Interviewer: The target is a phosphatase from Pseudomonadota, and the binder is a 93-residue minibinder.

Target sequence: MTAWRQWSAGIASAGQPSVAQLGAVAAAGYGVVINLALHDAPYSLPDEPATVTALGMAYVHIPVIWTRPTAADLHVFFAAMNEHRQHRRFVHCARNMRASVFVALYRFRHEGRAKSGILADIRTVWEPDAVWTAFLHQALAAVEGERGGRQ

Starting binder: GYYYDSYYYALDRDGYYYDPRTGKRKKLKKKDKKFLKKYFKYAYLYIYDFDDYDGDYYVVKYYPPGQPRNEYYYVFFDAKKQKIYPPYRVYRR

Here is the predicted structure of the unmutated complex.
Amino acid sequence: MTAWRQWSAGIASAGQPSVAQLGAVAAAGYGVVINLALHDAPYSLPDEPATVTALGMAYVHIPVIWTRPTAADLHVFFAAMNEHRQHRRFVHCARNMRASVFVALYRFRHEGRAKSGILADIRTVWEPDAVWTAFLHQALAAVEGERGGRQ
Amino acid sequence: GYYYDSYYYALDRDGYYYDPRTGKRKKLKKKDKKFLKKYFKYAYLYIYDFDDYDGDYYVVKYYPPGQPRNEYYYVFFDAKKQKIYPPYRVYRR
């Protein structure tokens, strides 16, 4: 099921797309699909990498374990988003919950979105649980510290 | 030599890298260069170095030897801890 959100001119997120919906993403001019879900879940497509690359898009797989998102997941996500910043970027997971948090953190770090704005953005998709609230707060503090820290 | 990617800095054999968009030159610490060369033998590396990492973290883009060029990996390197995390796969046409 897809819960589409257009966050900025070049960034959208959703839940797991169907094959047909990936075709629509390609037709809309997206150049990359970043999948934050696992490949072996009940909602997974049989071969999403092949589907996406056959449509002419890049496919980045960052399997974020629902119960344990990591700083490594997040920093690789930032690098992938920046590598493809000349293209429209489509980010998804199962239900847009992981994707909404990761995109919000990217927009805070790289698009100047205010901290309060990104919290409100995430809440249009879901109310984060304790694990994701802790991850979000740690990630916000780390990004602020990296820019304002001692070096 | 090294390769330019519009979003990554190619690492040369002396540990220098440049952002081709800004011309900014940086050098890896000797320990970090040694670590990456040992871990990624026989590979050209592209270094993602966000300005606010301040030498603590890198995202490394690499193409494994003997693999198709349309597949590569991102690897998070915590340079402060000298630790590599499991790779993240990228597929391209």

Where do they meet?

Designer: The site centres on the target's helix from Ala72 to Glu83 and its strand around Tyr59 to His61. The binder lays its own strands against both. All structures and outcomes here are computed, not measured.

Interviewer: The first candidate changes binder lysine 61 to arginine. What happens?

Designer: Predicted affinity is about the same. Either side chain reaches from this strand to form a salt bridge with target Glu83. The parent sequence, meaning the best design so far, stays as it is.

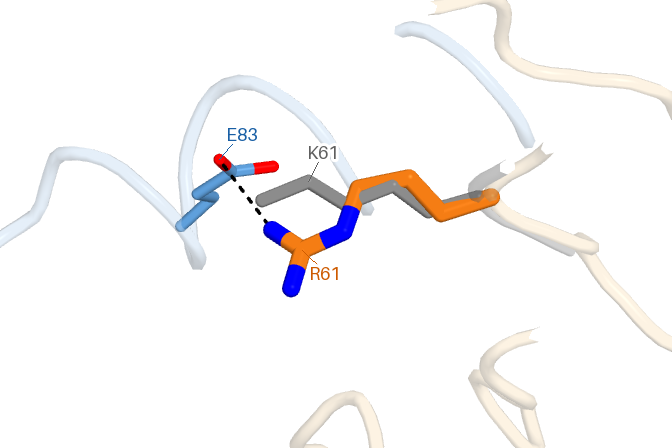
Lysine 61 to arginine, with the old side chain gray, the new one orange and target Glu83 blue. In every panel, a dashed line is a polar contact in that particular model; the discussion ignores those that don't recur across predictions.

Interviewer: What about tyrosine 8 to threonine?

Designer: Predicted binding hardly changes, so tyrosine stays. Its ring rests against target Glu83, while threonine finds no lasting contact, suggesting that this loop position contributes little.

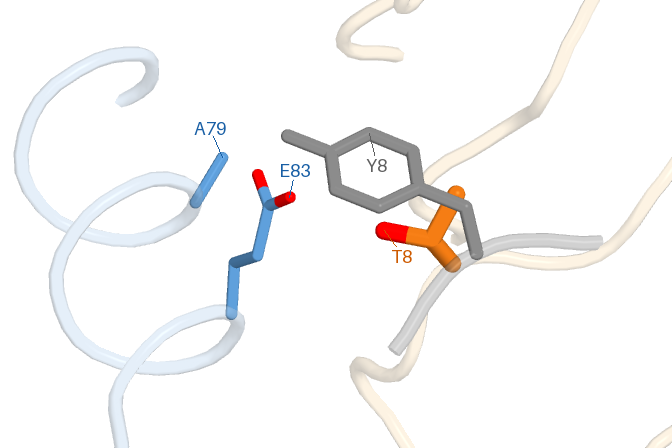
Tyrosine 8 to threonine, near target Ala79 and Glu83.

Interviewer: And valine 90 to asparagine?

Designer: Predicted affinity decreases sharply. Valine sits against target Val60, between binder Arg89 and Tyr91, whose backbones hydrogen-bond to the target strand. With asparagine, the binder cannot be placed reliably. A polar amide probably suits neither the nonpolar contact nor the strand.

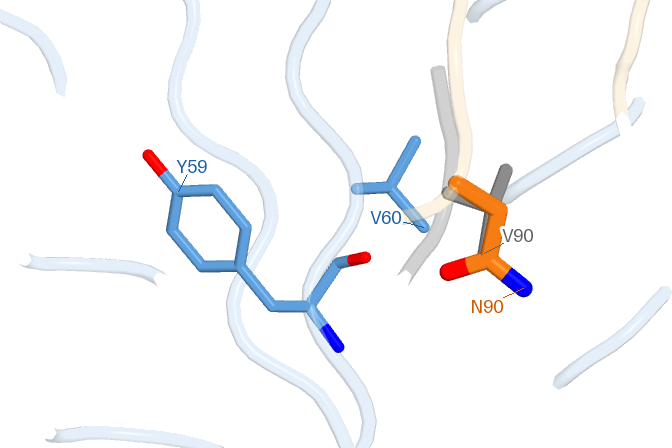
Valine 90 to asparagine, beside target Tyr59 and Val60.

Interviewer: Suppose aspartate 5 to serine comes with phenylalanine 76 to valine?

Designer: The pair is predicted to destabilize the complex, and the binding arrangement becomes uncertain. In the parent sequence, loop residue Asp5 has no steady target partner, while Phe76 covers target Ala72 and His75. Losing the ring is a plausible cause, but this candidate cannot separate the edits.

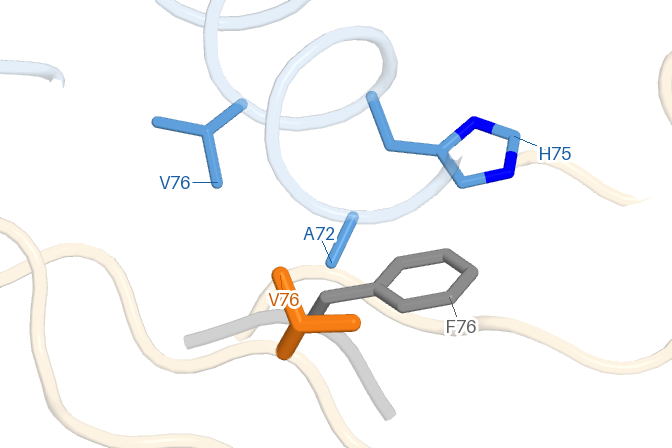
Phenylalanine 76 to valine, with target Ala72, His75 and Val76.

Interviewer: How does aspartate 52 to tyrosine fare?

Designer: The modelled interaction is about as strong, and the edit is not kept. This loop position trades a salt bridge with target Arg109 for packing against it, and still touches target Glu146 without the like charge. Binder Tyr48 and Phe50 also pick up target Asn82 and His75, respectively. Gains and losses may cancel.

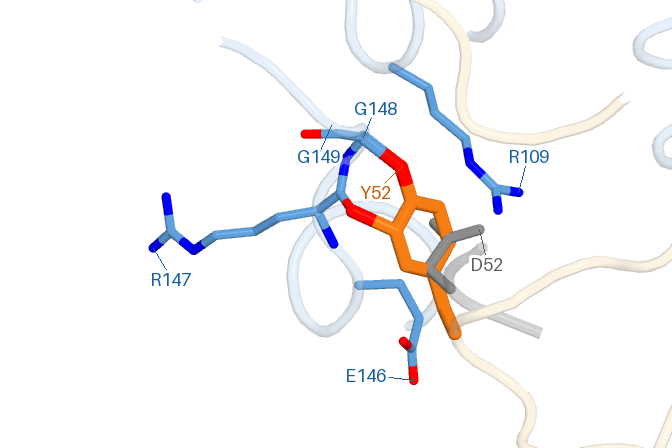
Aspartate 52 to tyrosine, near target Arg109 and Glu146.

Interviewer: And next door, aspartate 51 to serine?

Designer: Predicted binding is stronger, and Ser51 enters the parent sequence. Neither residue holds a target contact, so the effect looks indirect, perhaps through the loop's shape. Binder Asp52 leaves the like-charged target Glu146. Binder Asp54 takes over the hydrogen bond to target His75 from Tyr53, which now leans on target Arg109, and binder Phe50 also meets His75.

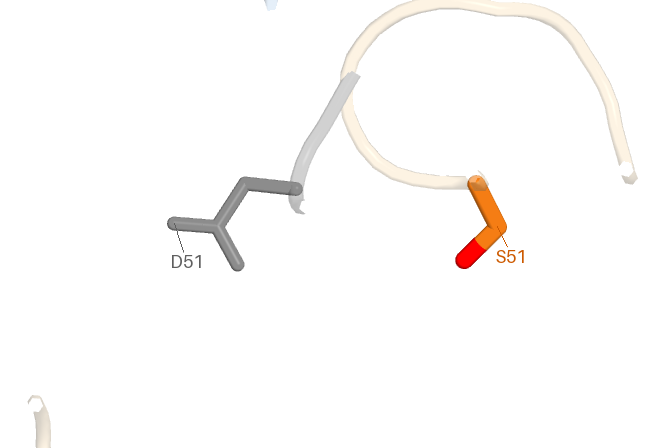
Aspartate 51 to serine, with the old binder laid onto the new pose and no target residue close enough to draw.

Interviewer: What does phenylalanine 76 to valine do alone?

Designer: It is expected to reduce affinity greatly. From its strand, the ring spans target Ala71, Ala72 and His75, whereas valine reaches only Ala72. The binder shifts, and its Tyr53 and Asp54 lose their new contacts. Valine seems too small to cover this face of the helix.

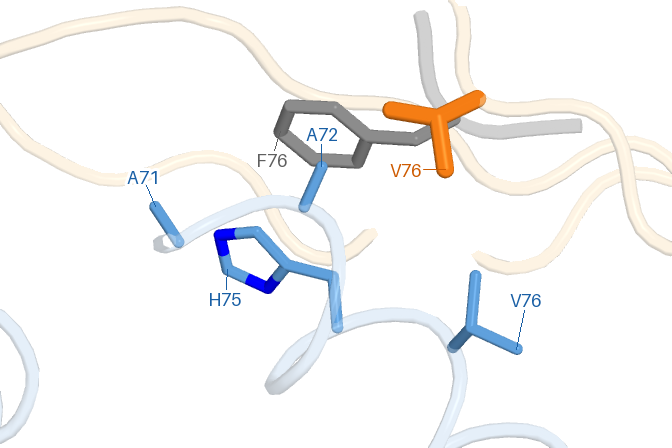
Phenylalanine 76 to valine, against target Ala71, Ala72, His75 and Val76.

Interviewer: How about tyrosine 88 to tryptophan?

Designer: The modelled interaction gets weaker. This strand tyrosine nestles among target Ile62, Pro63, Ala72 and Val76 and hydrogen-bonds to Asp73. Tryptophan keeps no steady contact, the binder moves, and its Arg89 loses the backbone pairing with target His61. The bulkier ring, lacking the hydroxyl, probably fits poorly.

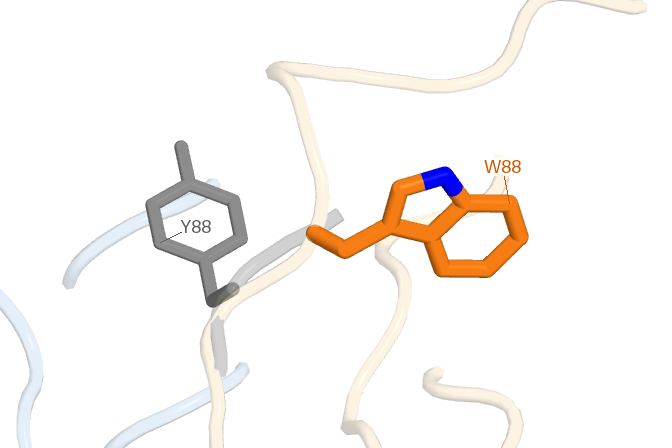
Tyrosine 88 to tryptophan, with the old binder overlaid on the new pose and no target residue within drawing range.

Interviewer: Take tyrosine 7 to glutamine together with aspartate 52 to histidine.

Designer: Predicted affinity holds level, and neither loop edit is carried forward. Glutamine gives up tyrosine's contact with target Asn82, and binder Tyr8 leaves target Glu83. Position 52 only grazes target Glu146 either way. These contacts appear peripheral.

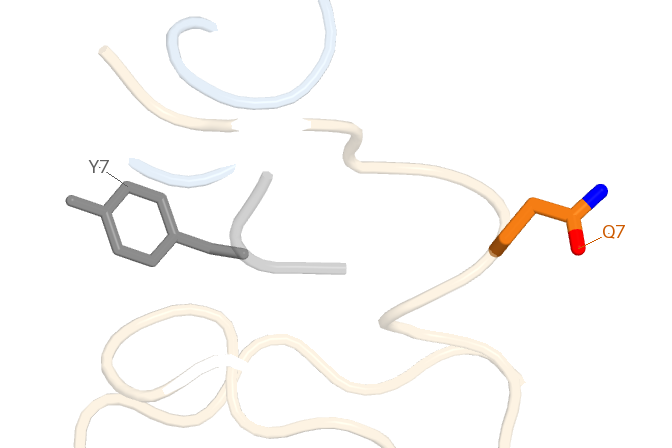
Tyrosine 7 to glutamine, with the old binder superimposed on the new pose and no target residue near enough to show.

Interviewer: What follows from lysine 26 to glutamate?

Designer: Predicted binding is weaker. Neither residue at this strand position engages the target steadily, yet binder Tyr53 loses target Arg109 and binder Asp54 loses target His75. The charge reversal may act indirectly, but the contacts don't show how.

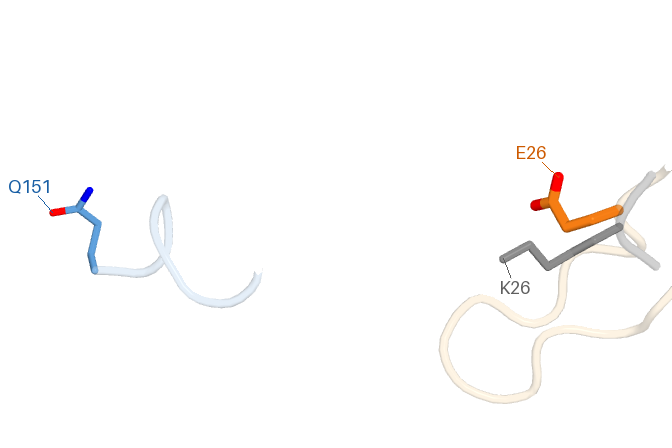
Lysine 26 to glutamate, with target Gln151.

Interviewer: And phenylalanine 50 to tyrosine, plus valine 59 to proline?

Designer: Together they are predicted to destabilize the complex severely, leaving no trustworthy placement. In the parent sequence, Phe50 touches target His75 and Phe78, and Val59 lies on target His75, Val76 and Ala79. Proline lacks a backbone amide hydrogen and could disrupt its strand, though either edit might be responsible.

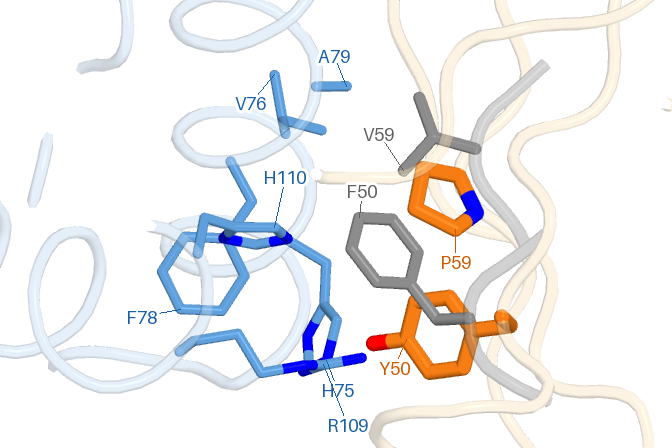
Phenylalanine 50 to tyrosine and valine 59 to proline, laid onto the earlier pose near target His75, Val76, Phe78 and Ala79.

Interviewer: What about phenylalanine 76 to isoleucine?

Designer: Predicted affinity decreases steeply, and no dependable binding arrangement emerges. Isoleucine, like valine, is nonpolar and branched, so hydrophobicity alone seems insufficient. The patch at target Ala71, Ala72 and His75 apparently favors a broad, flat ring.

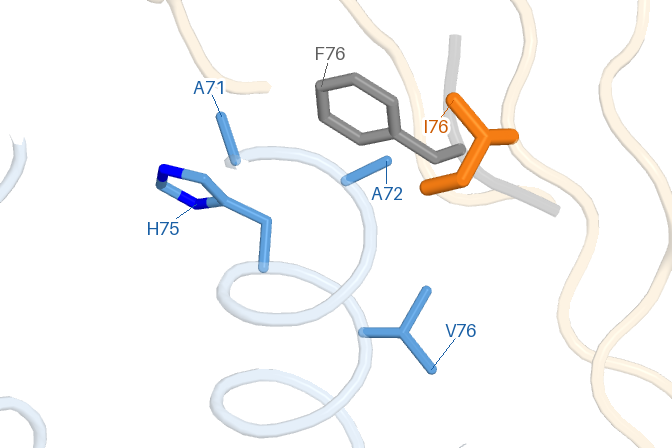
Phenylalanine 76 to isoleucine, beside target Ala71, Ala72, His75 and Val76.

Interviewer: Suppose aspartate 5 to serine is paired with tyrosine 48 to isoleucine?

Designer: This is expected to enhance affinity, and both edits join the parent sequence. Position 5 still has no steady target partner, and Ile48 rests on target Ala79 as tyrosine did. The binder shifts: its Asp52 regains the salt bridge with target Arg109 while nearing Glu146 again, and its Phe50 leaves target His75 and Phe78. Isoleucine may suit the strand, but neither edit can be credited alone.

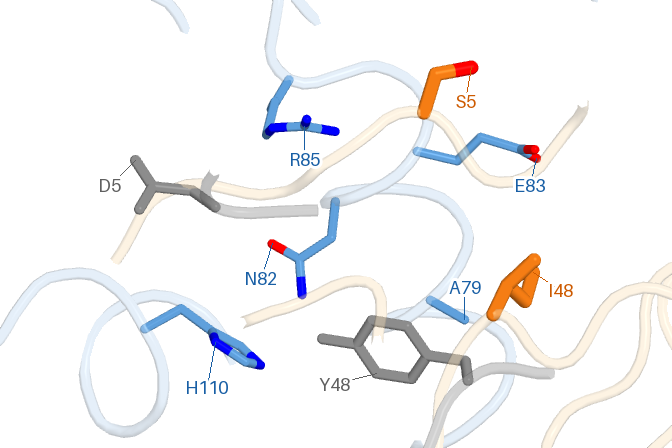
Tyrosine 48 to isoleucine and aspartate 5 to serine, with target Ala79, Asn82, Glu83, Arg85 and His110.

Interviewer: How does valine 60 to leucine turn out?

Designer: The modelled interaction gets stronger, so binder Leu60 is kept. Neither side chain has a lasting target contact, but the position lies between binder Val59 and Lys61 on an interface strand. Elsewhere, binder Tyr72 gains a hydrogen bond to target Glu83, while Tyr88 and Arg92 reach target Pro63 and Ala58, respectively. Leucine may adjust the binder's internal packing.

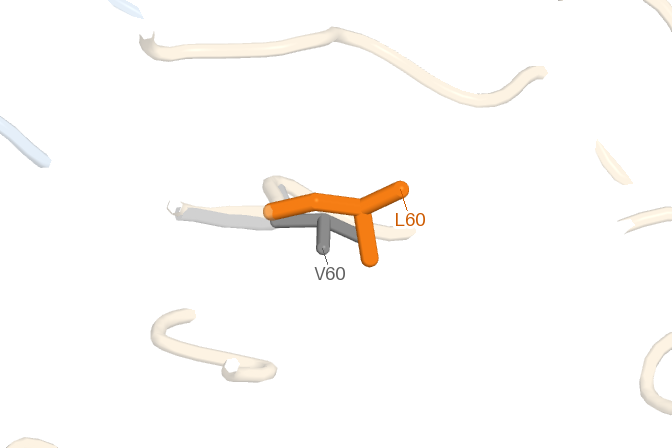
Valine 60 to leucine, with no target residue close enough to draw.

Interviewer: And aspartate 49 to leucine?

Designer: Predicted binding is much weaker. Leucine settles from its strand onto target Ala79, which aspartate merely brushes, and binder Tyr53 reaches target Arg150. However, binder Tyr3 loses target Asn82 and Arg85, and binder Tyr7 loses target Glu83. Those losses may contribute, but they don't clearly explain so large a drop.

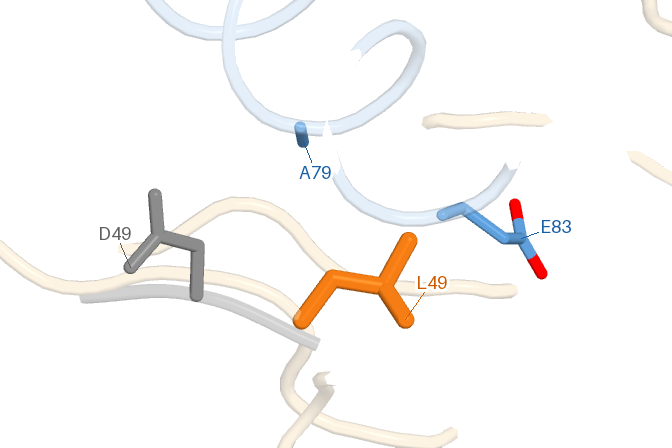
Aspartate 49 to leucine, near target Ala79 and Glu83.

Interviewer: Which design comes out best overall?

Designer: The one carrying aspartate 5 to serine, tyrosine 48 to isoleucine, aspartate 51 to serine and valine 60 to leucine. Its predicted binding is far stronger than the starting binder's, and its interface is modelled with confidence.

Final sequence: GYYYSSYYYALDRDGYYYDPRTGKRKKLKKKDKKFLKKYFKYAYLYIIDFSDYDGDYYVLKYYPPGQPRNEYYYVFFDAKKQKIYPPYRVYRR

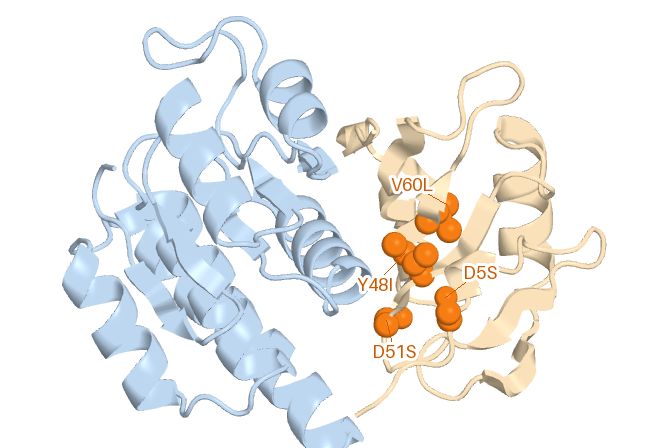
The whole final complex, with the target pale blue, the binder pale orange and the side chains that differ from the start as orange spheres.

Interviewer: So what does this target want from a binder?

Designer: The predictions favor backbone pairing with the target strand through binder Arg89 and Tyr91, with nonpolar Val90 between them. Over the helix, they favor an aromatic ring at binder position 76 and a tyrosine at 88 that hydrogen-bonds to target Asp73. Binder Ile48, Val59 and Tyr74 cover the nonpolar stretch at target Val76, Ala79 and Ala80. Target Glu83 is met by binder Tyr72, Tyr74 and a positive charge at 61, where lysine and arginine serve alike.

They disfavor valine or isoleucine at binder position 76, tryptophan at 88, asparagine at 90, leucine at 49, glutamate at 26, and proline at 59 combined with tyrosine at 50. The predicted gains come from keeping the central contacts and adjusting the binder around them, with Ser51, Leu60, and Ser5 together with Ile48.